# Antibody variants against an archaeal NifU domain protein

The target is the NIF system FeS cluster assembly NifU C-terminal domain-containing protein from Archaea.

Target sequence: MVDKQVILDSVGPVQAILDAHDGIVNVLDTTDGVIMISLEGGCTGCSATPMTAMQIYYSLMKLEEVNDVIFANGELPAYMRSFIDDKLNIEQE

Starting Fv, with heavy (HC) and light (LC) chains each numbered sequentially: VH: EVQLVESGGGLVQPGGSLRLSCAASGFTSSYYVMHWVRQAPGKGLEWVARINTDNGKTNYADSVKGRFTISADTSKNTAYLQMNSLRAEDTAVYYCARQPPSPTAHYLPYWGQGTLVTVSS VL: DIQMTQSPSSLSASVGDRVTITCRASQDIDDHLAWYQQKPGKAPKLLIYSADTLQSGVPSRFSGSGSGTDFTLTISSLQPEDFATYYCQQYSSTPRTFGQGTKVEIK

The two are predicted to dock like this:
Amino acid sequence: MVDKQVILDSVGPVQAILDAHDGIVNVLDTTDGVIMISLEGGCTGCSATPMTAMQIYYSLMKLEEVNDVIFANGELPAYMRSFIDDKLNIEQE
Amino acid sequence: EVQLVESGGGLVQPGGSLRLSCAASGFTSSYYVMHWVRQAPGKGLEWVARINTDNGKTNYADSVKGRFTISADTSKNTAYLQMNSLRAEDTAVYYCARQPPSPTAHYLPYWGQGTLVTVSS
Amino acid sequence: DIQMTQSPSSLSASVGDRVTITCRASQDIDDHLAWYQQKPGKAPKLLIYSADTLQSGVPSRFSGSGSGTDFTLTISSLQPEDFATYYCQQYSSTPRTFGQGTKVEIK
Repeated sequence: MVDKQVILDSVGPVQAILDAHDGIVNVLDTTDGVIMISLEGGCTGCSATPMTAMQIYYSLMKLEEVNDVIFANGELPAYMRSFIDDKLNIEQE
Repeated sequence: EVQLVESGGGLVQPGGSLRLSCAASGFTSSYYVMHWVRQAPGKGLEWVARINTDNGKTNYADSVKGRFTISADTSKNTAYLQMNSLRAEDTAVYYCARQPPSPTAHYLPYWGQGTLVTVSS
Repeated sequence: DIQMTQSPSSLSASVGDRVTITCRASQDIDDHLAWYQQKPGKAPKLLIYSADTLQSGVPSRFSGSGSGTDFTLTISSLQPEDFATYYCQQYSSTPRTFGQGTKVEIK
């Protein structure tokens, strides 16, 4: 299992944005490098949440030990995920 | 009916290359995680590689890193294992196996019949 | 890498016997453990996942237990079709690893 503290350290810059909205990053599971995350707090569902989820996704998917990142409450829209996946695949060429 | 069918196995010389295919049918989801697992004659199971067809992320066993490449063509429901710089110890039956279409279901209920790769002079 | 050690390597048993196979992980894998059955010339068949959850279509004489590092597969009353090799697999971390297998033979 991926160490939850490694995950939390990697999303530290995003936590500052969440702190401005009383938000919290919860790491729910790390089995087989599949990181399940929920975002909680005062700005859940607001327009900043998808951008925050995108930043978390990008940061974590760059880690060798991370195989996927799943947002439990749908915080990351599919089109944003696809954009980041394409960017990451190009960077690996 | 769910099926996985491997193909592309055969006899190859050391240092040679071979590409295995795993054709999937009967699955209703385009999201899947596909694995290759091999078994040398008379030996146990060894995990080889995985690919997540949704995000493109791959992982390899240390014994094959740099020599083997897993890939997928979702339009053909097919995964591939490109094997380069083959060695005698790569001789095995190669199985493809697939996770359920849920990102949190990590077990392998779906397996193909296997395809034999023999690396010999 | 997480090493998986099965015990015993092989066993002989009669139809109707209670059979127990153990699997030990080199580090804590929570309940992220699967059991597979394999017959000669066939692909592995999933029996149990999450340490104790029976796969659909698997007979209820199969059961699993354990968490952390120590796991057990039990066949409560061995049937003729159960003579096979059994493997545990951890899926807690990459690379995934299998135990070396336990061959169950007719006494």

All structures and binding effects here are computed estimates that experiments would have to confirm.

## Variant 1

Should HC D54R + LC H32N be avoided?

Prediction: Yes, binding drops. In the starting design, HC Asp54 in CDR-H2 forms a salt bridge with target Arg81, while LC His32 in CDR-L1 touches target Met1 and hydrogen-bonds to Thr31. The variant cannot be placed reliably, and neither change can be singled out.

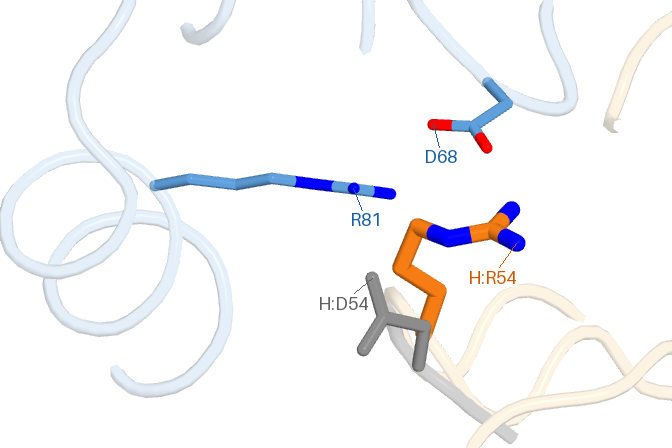
HC D54R overlaid on the earlier pose near target Asp68 and Arg81, with the old side chain gray, the new orange and target residues blue. The close-ups each come from a single predicted structure, whose polar contacts are dashed; the description keeps to bonds found in a majority of the models.

## Variant 2

Is binding gained or reduced with LC H32N alone?

Prediction: Greatly reduced. No dependable binding position emerges. Asparagine is smaller than histidine, so the ring's fit against target Met1 and Thr31 may matter in this starting background.

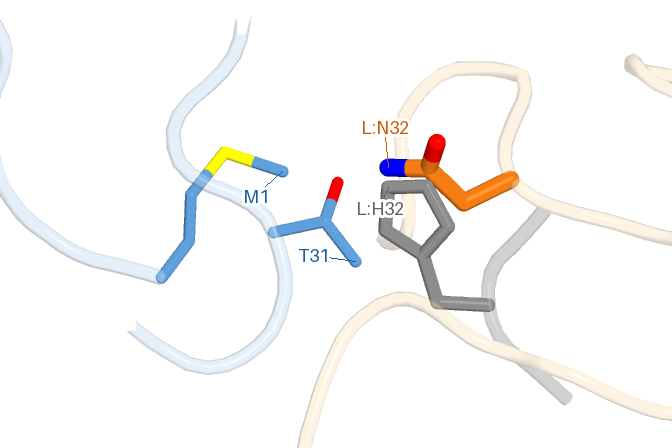
LC H32N with target Met1 and Thr31.

## Variant 3

Can you tell me if HC N55W compromises binding?

Prediction: Yes, binding is compromised. HC Asn55 in CDR-H2 rests against target Met61 and hydrogen-bonds to Asp68 and the Asn67 backbone. Bulky tryptophan probably cannot reproduce that compact polar arrangement, though its placement is uncertain.

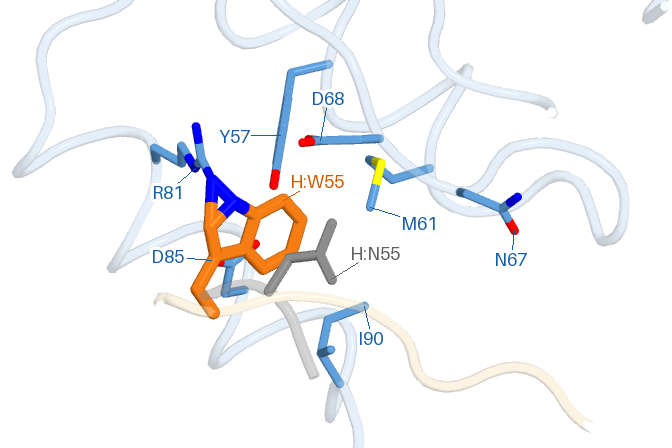
HC N55W amid target residues including Met61, Asn67 and Asp68.

## Variant 4

Would HC G56T + LC S93T tighten or loosen the grip on the target?

Prediction: Loosen it. HC Gly56 in CDR-H2 only grazes target Asn89, and LC Ser93 in CDR-L3 grazes target Met1 and Asp32. The variant has no trustworthy pose, and such faint contacts do not explain the loss.

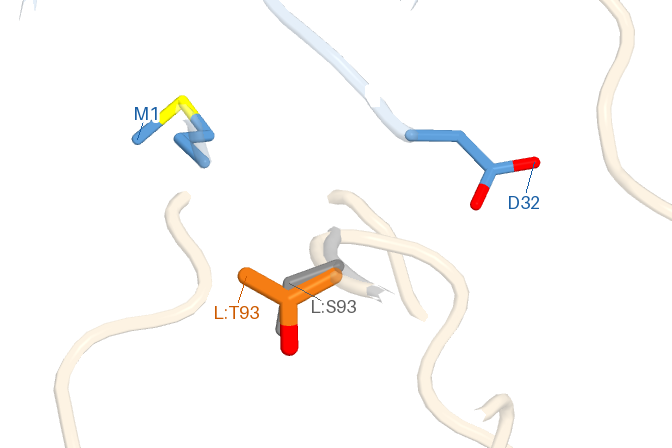
LC S93T overlaid on the earlier pose near target Met1 and Asp32.

## Variant 5

Is LC S92F something I'd regret ordering?

Prediction: Probably; binding gets worse. LC Ser92 in CDR-L3 hydrogen-bonds to the backbones of target Met1 and Asp32. Phenylalanine keeps the Asp32 bond but merely leans against Met1. Those lost polar links may outweigh new bonds from HC Lys57 to target Met61 and LC Thr94 to target Asp32.

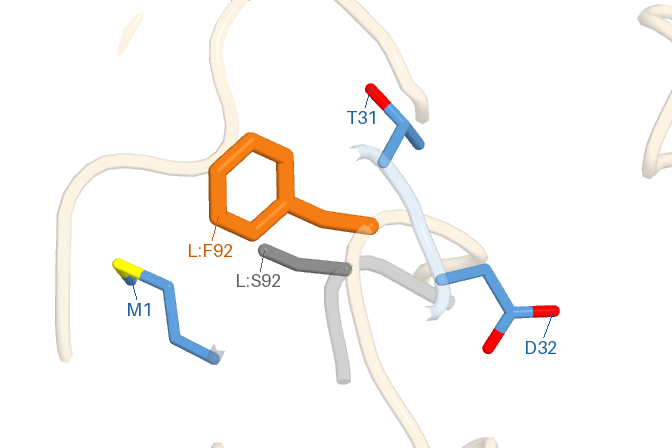
LC S92F with target Met1, Thr31 and Asp32.

## Variant 6

What is the net effect on binding of HC R50K + LC T94I + LC R96G?

Prediction: A large net loss. HC Arg50 in CDR-H2 lies against target Asn67. In CDR-L3, LC Thr94 hydrogen-bonds to target Asp32 and Asn67, and LC Arg96 pairs with Asp32's charge. Removing a hydroxyl and a positive charge plausibly dismantles this network, but the pose is unresolved and the changes are inseparable.

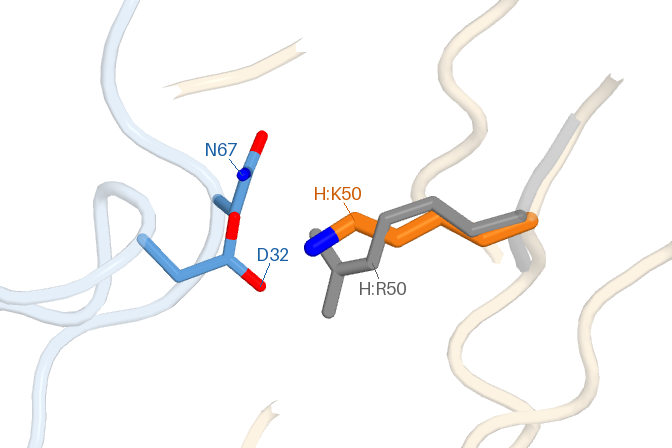
HC R50K overlaid on the earlier pose near target Asp32 and Asn67.

## Variant 7

Should HC H106F + LC S92D be avoided?

Prediction: No, the pair boosts binding and becomes the working design. HC Phe106 in CDR-H3 covers target Thr31, Asp32 and Val34, as histidine did. LC Asp92 keeps serine's hydrogen bonds and adds packing against target Met1. Elsewhere, LC Ser93 bonds to target Met1 and HC Lys57 engages target Met61, while HC Asn52 lets go of target Asp68. Neither change can take sole credit.

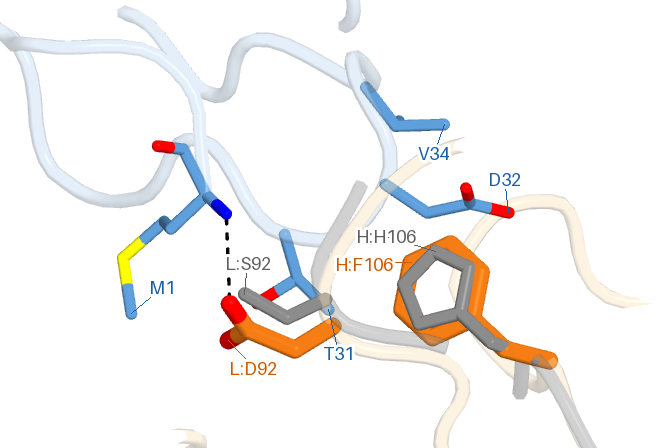
LC S92D + HC H106F with target Met1, Thr31, Asp32 and Val34.

## Variant 8

Is binding gained or reduced with HC D54R on the working design?

Prediction: Gained, so the change is kept. HC residue 54 trades its salt bridge with target Arg81 for one with Asp68, and HC Asn52 regains its bond to that aspartate. The new arginine also lies against target Arg81. Better engagement of Asp68 apparently outweighs the nearby like charge.

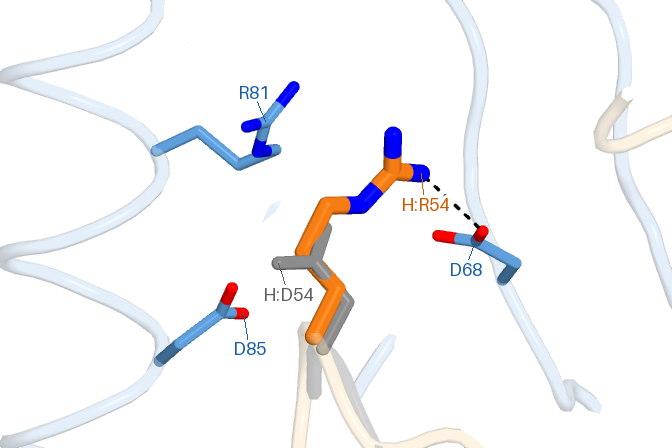
HC D54R with target Asp68, Arg81 and Asp85.

## Variant 9

Can you tell me if HC Y32D compromises binding?

Prediction: No, binding is about the same, and the working design stays. Neither residue at this CDR-H1 position contacts the target steadily. HC Arg54 gains a salt bridge with target Asp85 and LC Thr94 a bond to target Asp32, while HC Asn52 loses target Asp68.

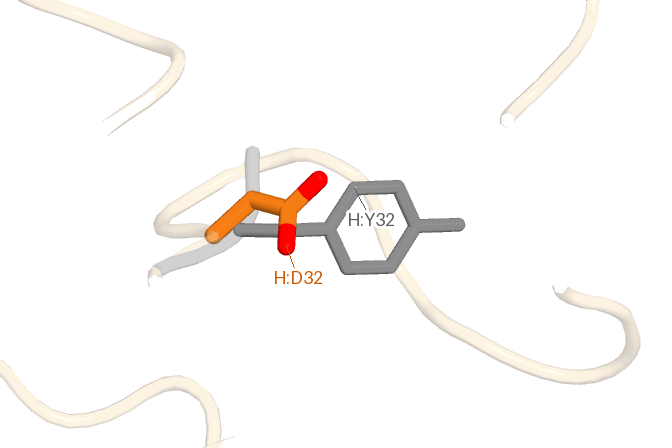
HC Y32D, with no target residue near enough to draw.

## Variant 10

Would HC T104R + HC F106H tighten or loosen the grip?

Prediction: Loosen it sharply, leaving no credible pose. In CDR-H3, HC Thr104 only brushes target Met36, while HC Phe106 covers target Thr31, Asp32 and Val34. Histidine occupied that spot originally, so a long, charged arginine near hydrophobic Met36 is the likelier problem, though it is not tested alone.

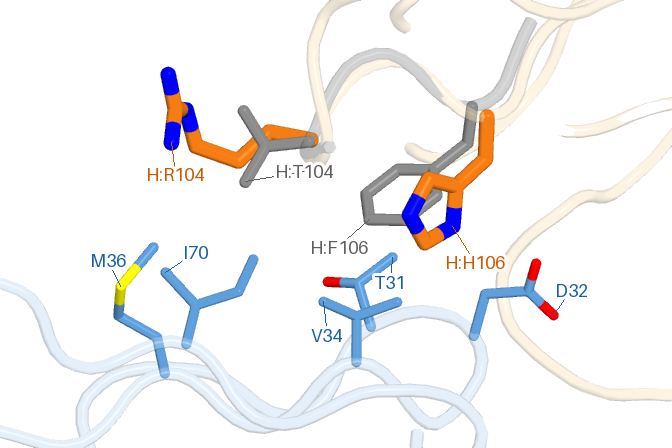
HC T104R + HC F106H overlaid on the earlier pose near target Thr31, Asp32, Val34, Met36 and Ile70.

## Variant 11

Is LC H32N something I'd regret ordering on the current working design?

Prediction: Not really; binding is essentially unchanged, and histidine stays. LC Asn32 still touches target Thr31 but loses the hydrogen bond and the Met1 contact. The same change was costly in variant 2, so the improved interface may depend less on this residue.

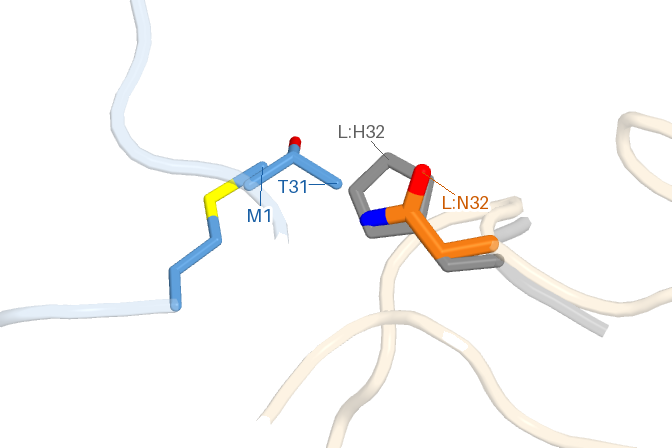
LC H32N beside target Met1 and Thr31.

## Variant 12

What is the net effect on binding of HC F106N?

Prediction: A large net loss. The antibody shifts to a different pose, where HC Asn106 leaves target Thr31, Asp32 and Val34 and only skims Asn89. That patch seems to need a flat ring, which a small amide cannot supply.

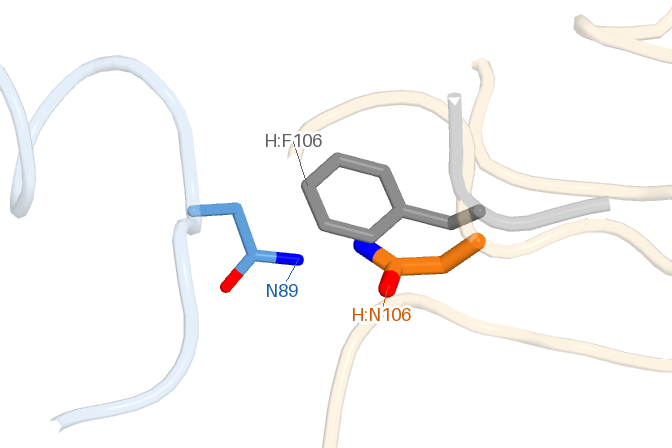
HC F106N near target Asn89, with the old binder overlaid on the new pose.

## Variant 13

Should HC S102D be avoided?

Prediction: Not necessarily; it is roughly neutral and is not carried forward. Neither serine nor aspartate at this CDR-H3 position holds a lasting target contact. HC Asn52 loses its bond to target Asp68 at no evident cost.

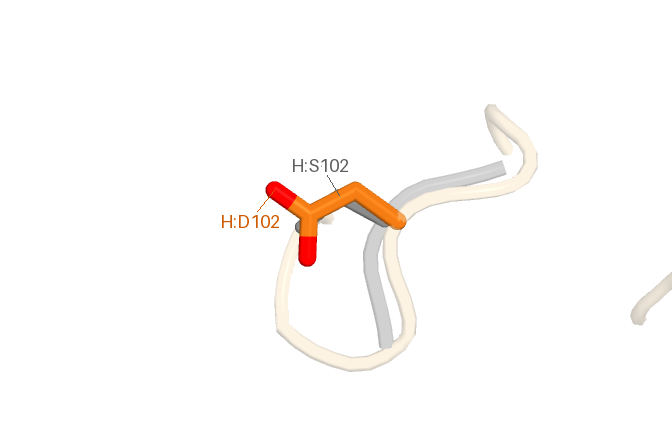
HC S102D, with no target residue close enough to show.

## Variant 14

Is binding gained or reduced with HC Y32D + HC R50N + HC F106H?

Prediction: Gained, making this the working design. HC Asp32 makes no steady contact, and HC His106 covers the same patch as phenylalanine. HC Asn50 gives up arginine's contact with target Asn67 and the salt bridge it had acquired with target Asp32.

Meanwhile, HC Arg54 adds hydrogen bonds to target Val69 and Arg81. HC Lys57 gains a bond to the target Glu64 backbone while releasing Met61, Leu63 and Asn67. CDR-H2 may be settling more favorably, but the contacts do not reveal which change is responsible.

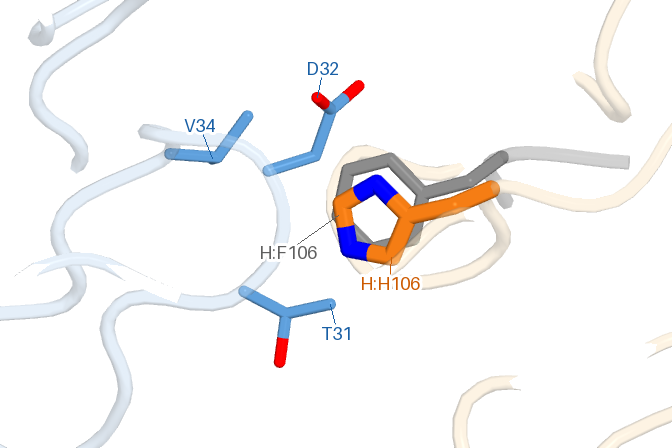
HC F106H with target Thr31, Asp32 and Val34.

## Variant 15

Can you tell me if HC K57L + LC T94Y compromises binding?

Prediction: Yes, severely, and no reliable complex emerges. Leucine lacks the amine with which HC Lys57 in CDR-H2 can bond to the target Glu64 and Val66 backbones. Tyrosine may be too long to replace LC Thr94 between target Asp32 and Asn67. Either could contribute.

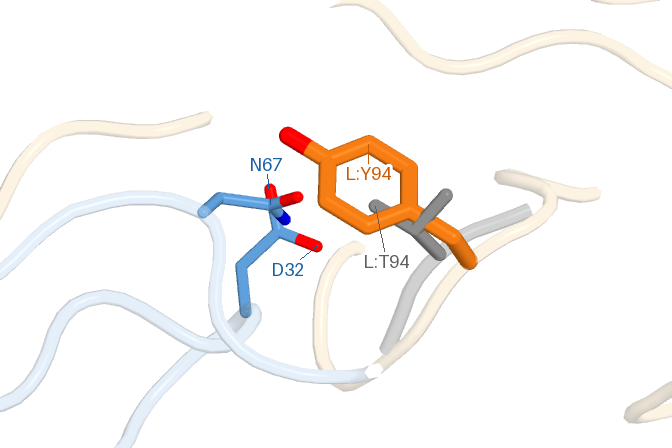
LC T94Y overlaid on the earlier pose near target Asp32 and Asn67.

## Variant 16

Would HC K57I + HC H106N + LC R96H tighten or loosen the grip?

Prediction: Loosen it greatly, with the placement uncertain. The variant removes HC Lys57's amine, HC His106's ring and the arginine through which LC residue 96 pairs with target Asp32. Variant 12 suggests that asparagine at HC 106 could be damaging enough by itself.

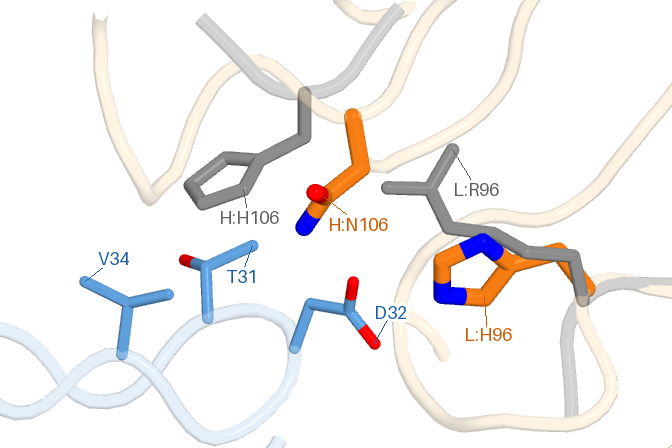
HC H106N + LC R96H overlaid on the earlier pose near target Thr31, Asp32 and Val34.

## Variant 17

Is HC R54W + LC D92I something I'd regret ordering?

Prediction: Probably; binding gets far worse, with no convincing pose. HC Arg54 engages target Asp68, Val69 and Arg81, while LC Asp92 bonds to target Met1 and Asp32. Hydrophobic replacements likely suit these polar sites poorly, though their effects cannot be separated.

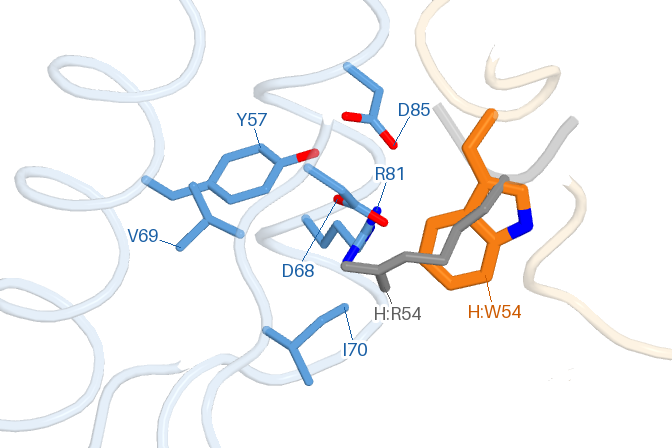
HC R54W amid target residues including Asp68, Val69 and Arg81.

## What this target wants from a binder

The best design is variant 14, predicted to bind far better than the start, with a confidently modelled interface. It carries HC Y32D + HC R50N + HC D54R + LC S92D.

Final sequence: VH: EVQLVESGGGLVQPGGSLRLSCAASGFTSSYDVMHWVRQAPGKGLEWVANINTRNGKTNYADSVKGRFTISADTSKNTAYLQMNSLRAEDTAVYYCARQPPSPTAHYLPYWGQGTLVTVSS VL: DIQMTQSPSSLSASVGDRVTITCRASQDIDDHLAWYQQKPGKAPKLLIYSADTLQSGVPSRFSGSGSGTDFTLTISSLQPEDFATYYCQQYDSTPRTFGQGTKVEIK

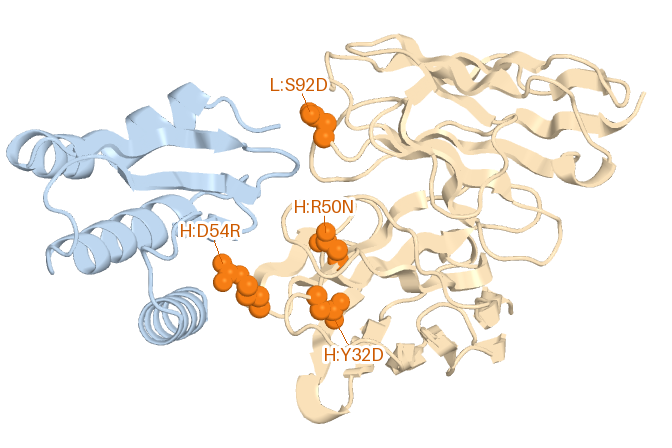
The final complex, with the target pale blue, the binder pale orange and side chains that differ from the start as orange spheres.

The predictions favor a largely polar grip on two regions. Around the target's Met1, Thr31 and Asp32 loop residues, they favor a small polar side chain at LC 92, hydrogen-bonding threonine at LC 94 and positively charged arginine at LC 96. A ring at HC 106, histidine or phenylalanine, covers Thr31, Asp32 and neighboring Val34.

Along the target's loop and strand from Glu64 to Val69, they favor arginine at HC 54 to pair with Asp68, compact asparagine at HC 55 and lysine at HC 57 to reach the backbone. Support for HC 57, LC 94 and LC 96 comes from contacts and combined changes only.

The predictions disfavor bulky or hydrophobic replacements at these polar sites, asparagine at HC 106 and possibly arginine at HC 104. Aspartate at HC 32 or HC 102 makes little difference alone, while tolerance at LC 32 depends on the rest of the design.